The target was prefoldin subunit alpha from a Candidatus Woesearchaeota archaeon. Its site spanned two helices, mixing leucines with polar and charged residues, and a pair of strands joined by a loop. The binder was a 66-residue miniprotein.

Target: MAKKEEDTKKAQELQQKYMQLQMFNQQLQQLQKQLETIQNQSAEIQTILLALDDIAKTEIGKEMLVPLSSGIFVRAEIKDNKKLKVNVGSNTIVEKNVQETKALLDRQILELNKLNEDLTSQYSKITAEAEKVQAEVQKMSA

Starting binder: SSSYSVDTSGLSPTAQRLFARRRRRLREKGLSEEEVEDRLYAMRFILRYFSDEEAVDFIERFIERL

Here is the predicted structure of the unmutated complex.
Amino acid sequence: MAKKEEDTKKAQELQQKYMQLQMFNQQLQQLQKQLETIQNQSAEIQTILLALDDIAKTEIGKEMLVPLSSGIFVRAEIKDNKKLKVNVGSNTIVEKNVQETKALLDRQILELNKLNEDLTSQYSKITAEAEKVQAEVQKMSA
Amino acid sequence: SSSYSVDTSGLSPTAQRLFARRRRRLREKGLSEEEVEDRLYAMRFILRYFSDEEAVDFIERFIERL
Repeated sequence: MAKKEEDTKKAQELQQKYMQLQMFNQQLQQLQKQLETIQNQSAEIQTILLALDDIAKTEIGKEMLVPLSSGIFVRAEIKDNKKLKVNVGSNTIVEKNVQETKALLDRQILELNKLNEDLTSQYSKITAEAEKVQAEVQKMSA
Repeated sequence: SSSYSVDTSGLSPTAQRLFARRRRRLREKGLSEEEVEDRLYAMRFILRYFSDEEAVDFIERFIERL
């Protein structure tokens, strides 16, 4: 009787801890996807910053290939290397010069870094909690 | 020196209210209009890949941290 009640209580505690680990796993997967998105956007912005330097050096009228979709291009000429068209949300386009666009992108990197630091801190905290619970489970199964 | 406003009109009404609240709070902190809009641009840019439900959830968790 006492042995059977103890085994049942132990099994219930293990079940609760496995459910908690599953919850932590789901949170970690969500955070990882968000971190990858932010890091990919930061890398994209860095590539854009290099391209802006190249555009500033490009002669007006220089021929280039503009992609329509994967593998299909249109020949075009650069008409303006000083004023850019920037989408500021919901396909609302504003005009910015190259320097203003670089300043915007630099600030965007700073904000992405803040978010990356916050998400990384949350990831580390949940990982530490998951490791603690996993160690408890291991002690219970010895 | 370029003046602009982040356009949230394509987002859900809830998301638009969250952006408006954040804009007000950033102004109250004394940030310039450019600094306010640049921070909102960062959040708006992240959301271009999100569904409406995902966007509201993400904004609610993180907009005050930007």

All structures were computed, and each outcome reflected how a model judged the predicted interface rather than any measurement. Substitutions always refer to the binder, and each round built on the running best.

## Round 1: Glu34→Gln/Glu35→Lys

On the binder's second helix, Glu34 grazed target Arg107 and Glu35 had no steady partner. The variant came out far behind in the prediction, with no reliable placement. Removing two negative charges and adding a positive one near that arginine may have hurt.

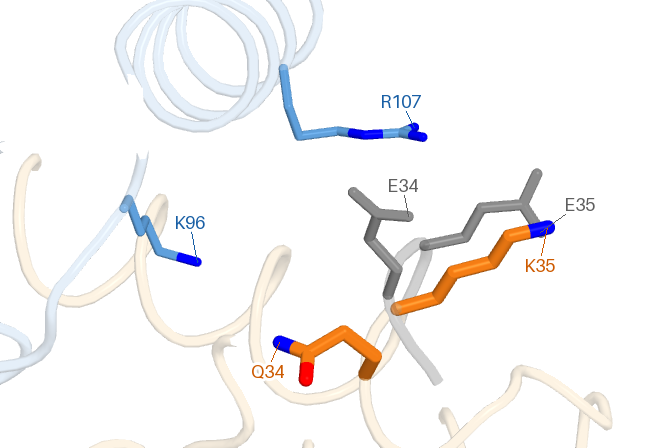
Glu34→Gln/Glu35→Lys near target Lys96 and Arg107, with old side chains gray, new ones orange and target residues blue. Each close-up shows one of several predicted models, with close polar atoms joined by dashes; the text follows the consensus of the predictions, so the two can differ.

## Round 2: Ser2→Tyr/Phe58→Ile

Ser2, in the N-terminal loop, hydrogen-bonded through its backbone to target Glu100, while Phe58, on the third helix, rested against target Gln34 and Leu115. The prediction put this pair behind. The model could not dock it confidently, leaving the cause unclear.

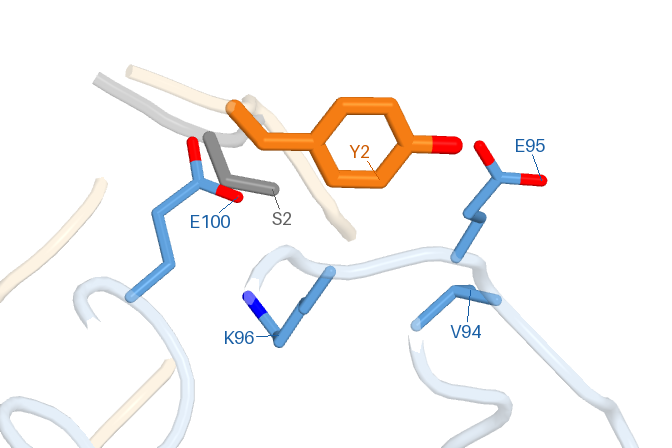
Ser2→Tyr, overlaid on the earlier pose, near target Val94, Lys96 and Glu100.

## Round 3: Ser1→Tyr/Arg48→His

Ser1 brushed target Glu100, and Arg48, on the second helix, formed a salt bridge with target Glu44. This variant fell far behind, again without a dependable pose. Histidine, short and mostly neutral, would probably replace that bridge poorly.

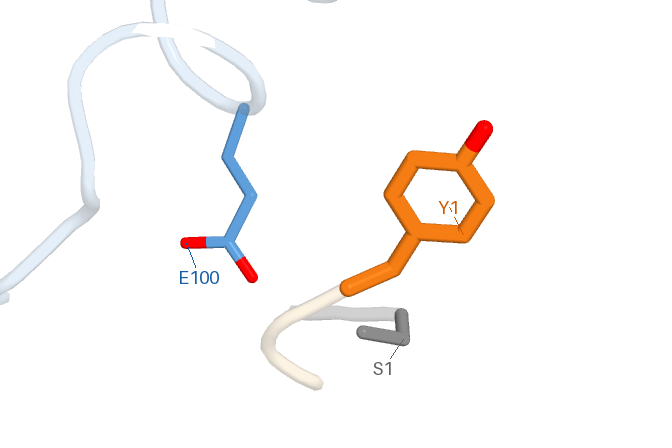
Ser1→Tyr, overlaid on the earlier pose, near target Glu100.

## Round 4: Tyr41→Val

Tyr41, on the second helix, touched target Val88, Leu104 and Gln108 and hydrogen-bonded to the backbone of Asn87. Valine came out behind. It kept only Val88 and Leu104, the binder shifted, and binder Asp7 lost its backbone bond to target Val88. The smaller side chain probably left space unfilled.

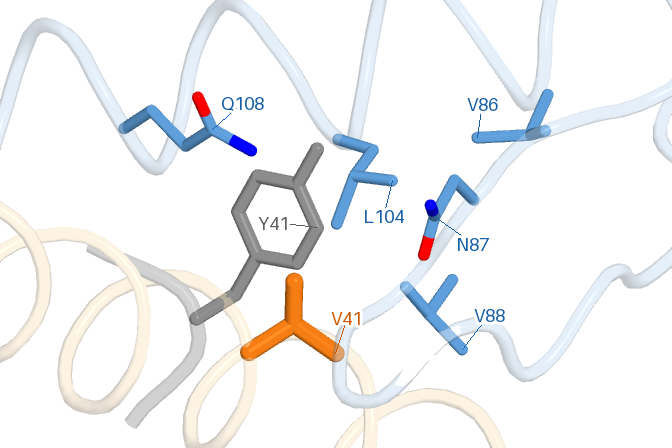
Tyr41→Val among target Val86, Asn87, Val88, Leu104 and Gln108.

## Round 5: Arg44→Trp/Phe62→Arg

Arg44, on the second helix, lay against target Gly89; Phe62, on the third, met target Leu115 and Leu119. The pair came out ahead in the prediction and became the running best. Trp44 covered target Asn87 and Gly89, while Arg62 touched target Leu31 and Leu119 and hydrogen-bonded to Gln34 and Gln122. A flat ring plausibly suited the exposed backbone at glycine, and arginine the mix of leucines and amides, though their contributions were not separated.

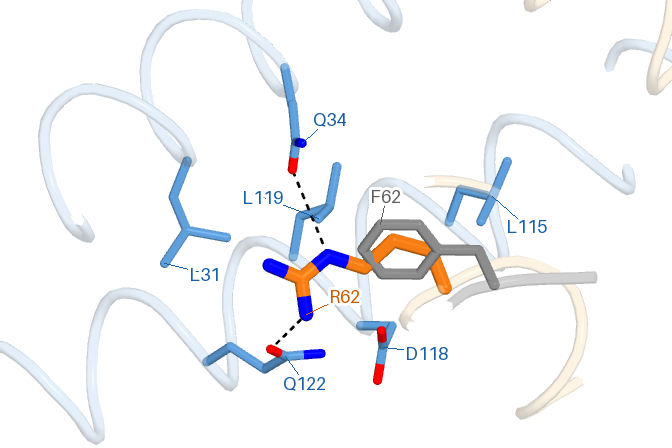
Phe62→Arg among target Leu31, Gln34, Leu115, Leu119 and Gln122.

## Round 6: Glu54→Asp/Arg62→Gly

Glu54, on the third helix, paired with target Lys33, and Arg62 held the contacts just described. The variant finished behind. Asp54 hydrogen-bonded to target Gln34, but Gly62 had no lasting contact. Losing that long side chain, and putting flexible glycine in a helix, may have contributed.

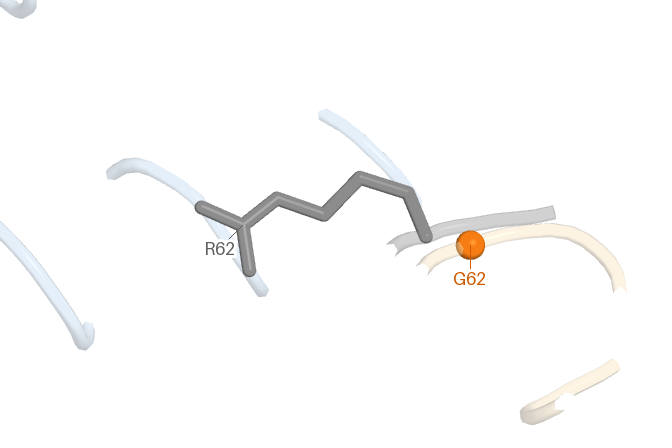
Arg62→Gly, with the old binder overlaid on the new pose and no target residue close enough to draw.

## Round 7: Ser2→Pro/Phe45→Trp

Ser2 now only skimmed target Lys96 and Glu100, while Phe45, on the second helix, touched target Ile45 and Gln108. The prediction placed the variant ahead, and both substitutions were kept. Pro2 had no regular partner, whereas Trp45 reached target Gln41, Ile45 and Ile48. The larger ring may have covered more nonpolar surface, although it was not tested alone.

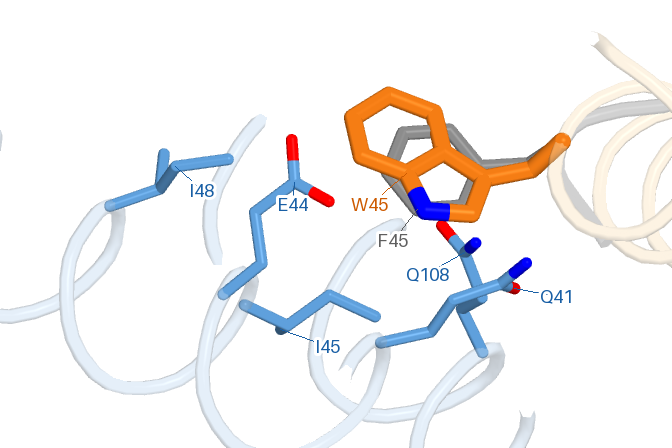
Phe45→Trp near target Gln41, Ile45, Ile48 and Gln108.

## Round 8: Glu54→Gln

In the running best, Glu54 had no steady target contact. Its neutral counterpart came out behind. Gln54 had none either, so contacts did not explain the result; longer-range attraction to target Lys33 was one possibility.

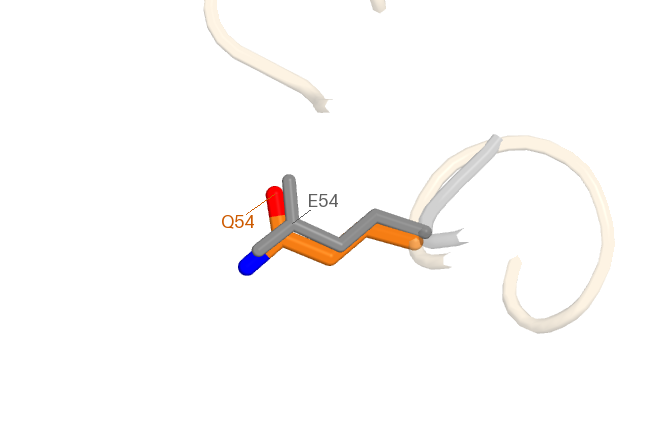
Glu54→Gln, with no target residue close enough to draw.

## Round 9: Asp7→Asn/Arg65→His

Asp7, in the N-terminal loop, hydrogen-bonded to target Val88, Ser90 and Thr92. Arg65, on the third helix, formed a salt bridge with target Asp118. The variant came out about level and was not adopted. Asn7 kept those partners and His65 hydrogen-bonded to target Asp118, suggesting that hydrogen bonds sufficed without the charges.

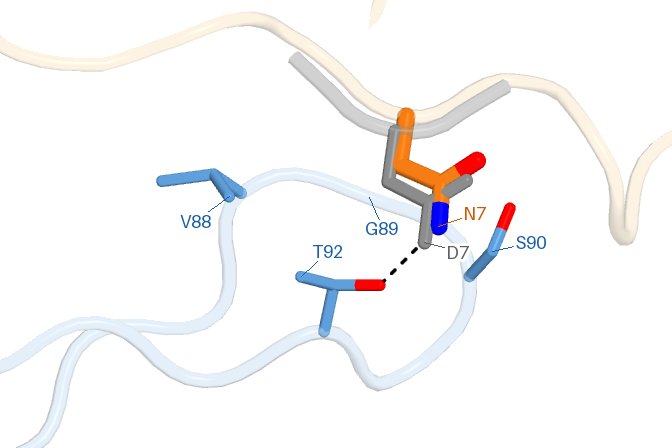
Asp7→Asn beside target Val88, Gly89, Ser90 and Thr92.

## Round 10: Arg39→Ile/Tyr49→Pro

Arg39, on the second helix, paired with target Glu111 but also sat near the positive Lys114. Tyr49, in the following loop, had no consistent partner. This pair moved ahead in the prediction and was carried forward. Ile39 leaned on target Glu111, and Pro49 lightly touched target Thr37 and Gln41. Relief of charge repulsion, a stiffer loop, or both may have helped.

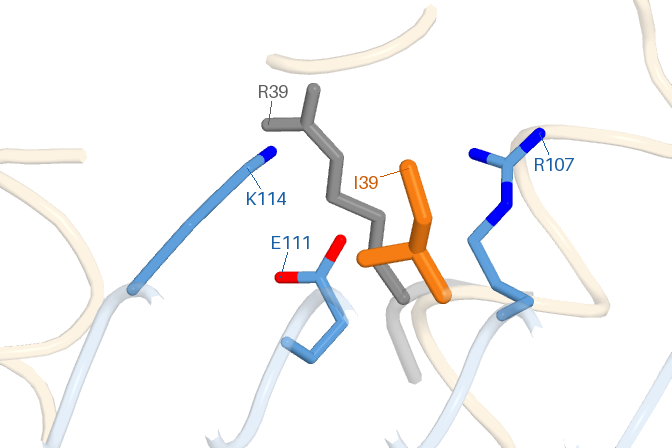
Arg39→Ile near target Arg107, Glu111 and Lys114.

## Round 11: Tyr4→Glu/Phe58→Tyr

Tyr4, in the N-terminal loop, covered target Val88, Val94 and Lys96; Phe58 met target Gln34, Leu115 and Leu119. The result was far behind. Glu4 merely grazed target Lys96, and Tyr58 kept only Leu115. Both substitutions brought polar groups to largely nonpolar patches, a likely cost.

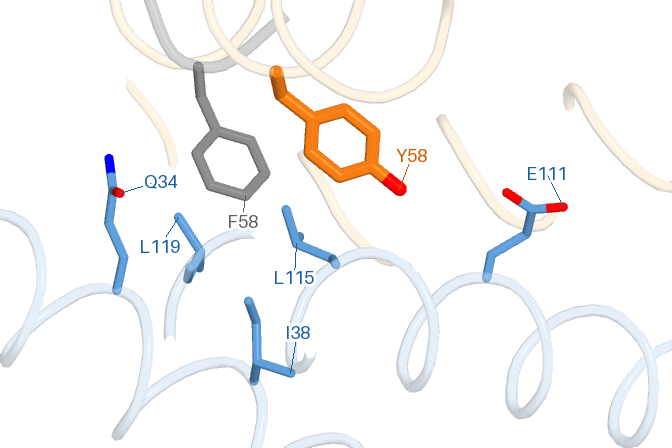
Phe58→Tyr near target Gln34, Ile38, Leu115 and Leu119.

## Round 12: Ala42→Ser/Phe50→His

Ala42, on the second helix, sat against target Gln108 and Glu111, and loop residue Phe50 against target Thr37. The prediction left this variant far behind. Ser42 made a backbone hydrogen bond to target Gln108, but His50 lost its hold, and binder Ile46 left target Leu115. The new bond apparently could not repay the lost packing.

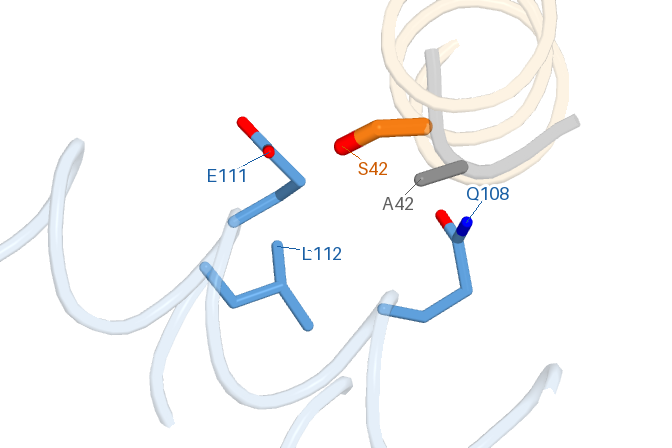
Ala42→Ser near target Gln108, Glu111 and Leu112.

## Round 13: Tyr4→Ile/Arg48→Ala

Tyr4 still lay across the target's strands, and Arg48 still paired with target Glu44. The variant came out behind. Ile4 touched target Val88 and Leu104 but not Val94 or Lys96, and Ala48 had no steady partner. Either the lost ring or the lost salt bridge could have mattered.

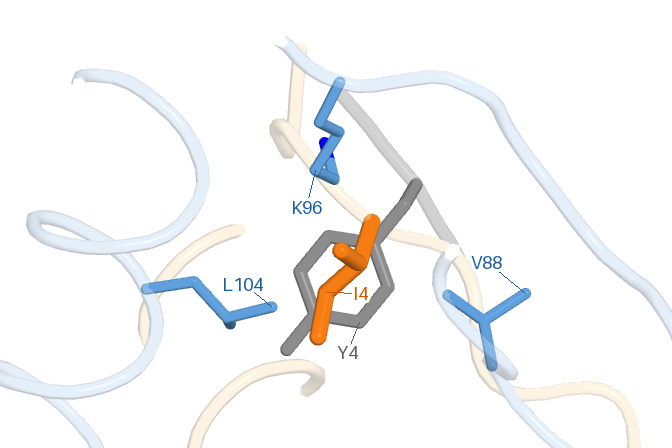
Tyr4→Ile near target Val88, Lys96 and Leu104, with the old binder overlaid on the new pose.

## Round 14: Tyr41→Val

Tyr41 now contacted target Val86, Val88 and Leu104. Valine came out ahead in the prediction and joined the running best. It kept Val88 and Leu104, while binder Trp45 moved onto target Val86 and Leu104 and hydrogen-bonded to the backbone of Asn87. Tryptophan seemed to take over the space and bond that tyrosine could supply. In round 4, binder position 45 had held phenylalanine, whose ring cannot donate that bond, which may explain the reversal.

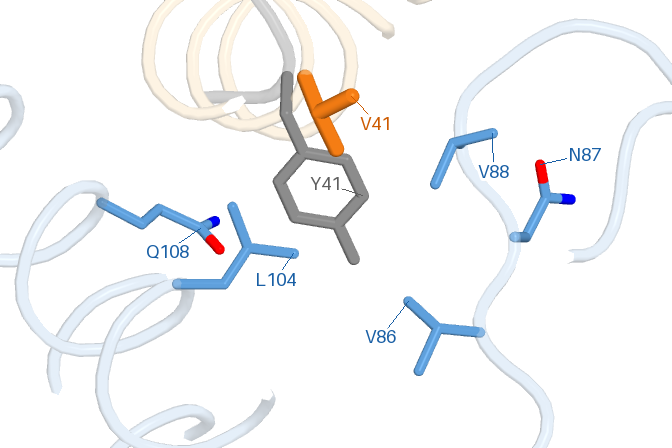
Tyr41→Val among target Val86, Asn87, Val88, Leu104 and Gln108.

## Round 15: Glu54→Arg

Glu54 at this stage hydrogen-bonded to target Gln34. Reversing its charge put the variant far behind. Arg54 sat near target Lys33, where repulsion was likely, consistent with the smaller setback from neutral glutamine.

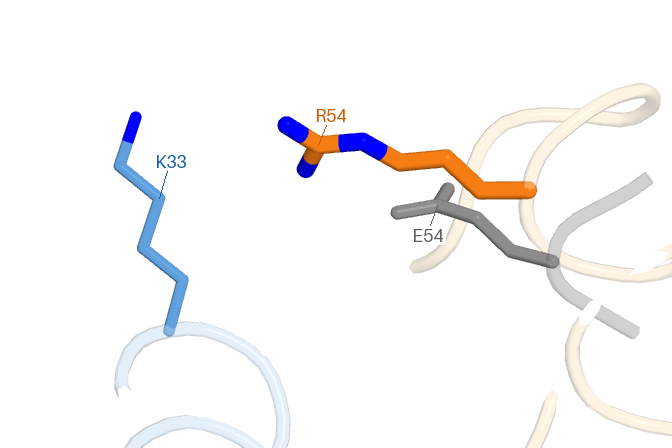
Glu54→Arg near target Lys33, with the old binder overlaid on the new pose.

## Round 16: Ile46→Ser/Phe58→Thr

Ile46, on the second helix, packed against target Gln108, Glu111 and Leu112, and Phe58 against target Gln34, Leu115 and Leu119. The pair came out far behind. Ser46 retained a backbone bond to target Gln41 but packed only against Leu112, and Thr58 kept only Leu115. Small polar side chains probably left these leucines poorly covered.

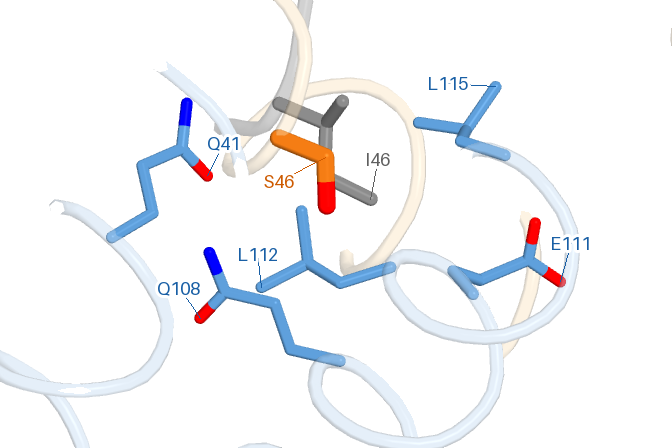
Ile46→Ser near target Gln41, Gln108, Glu111, Leu112 and Leu115.

## What the predictions favored

The best design came from round 14 and carried Ser2→Pro/Arg39→Ile/Tyr41→Val/Arg44→Trp/Phe45→Trp/Tyr49→Pro/Phe62→Arg. It came out far ahead of the start, with a confidently modelled interface.

Final binder: SPSYSVDTSGLSPTAQRLFARRRRRLREKGLSEEEVEDILVAMWWILRPFSDEEAVDFIERRIERL

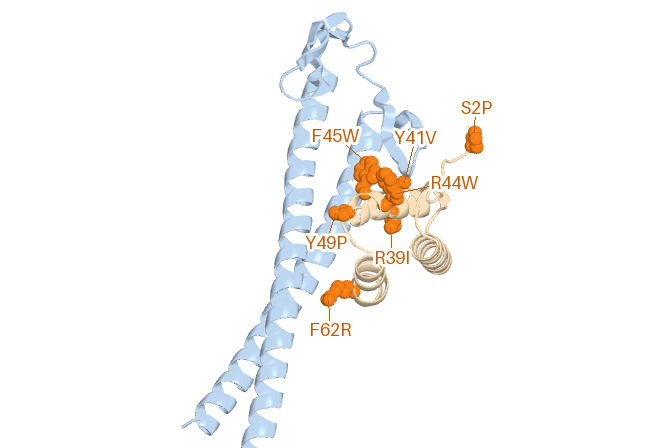
The final complex, with the target pale blue, the binder pale orange and changed side chains as orange spheres.

Along the target's strands and loop, the predictions favored an aromatic at binder position 4, a hydrogen-bonding Asp or Asn at 7, and tryptophans at 44 and 45. Valine at 41 was preferred only in the later design, with Trp45 beside it.

Against the target's helices, they favored nonpolar binder residues: Ala42, Ile46, Phe50 and Phe58. Around these, binder Asp38 paired with target Arg107, Arg62 reached target Asp118 and Gln122, and Glu54 outperformed both glutamine and arginine.

The changes to avoid were polar replacements at the packing positions, glycine at 62, loss of binder Arg48, and positive charge near target Lys33 or Arg107. Apart from those at binder positions 41 and 54, these preferences rested on paired substitutions and were therefore less certain.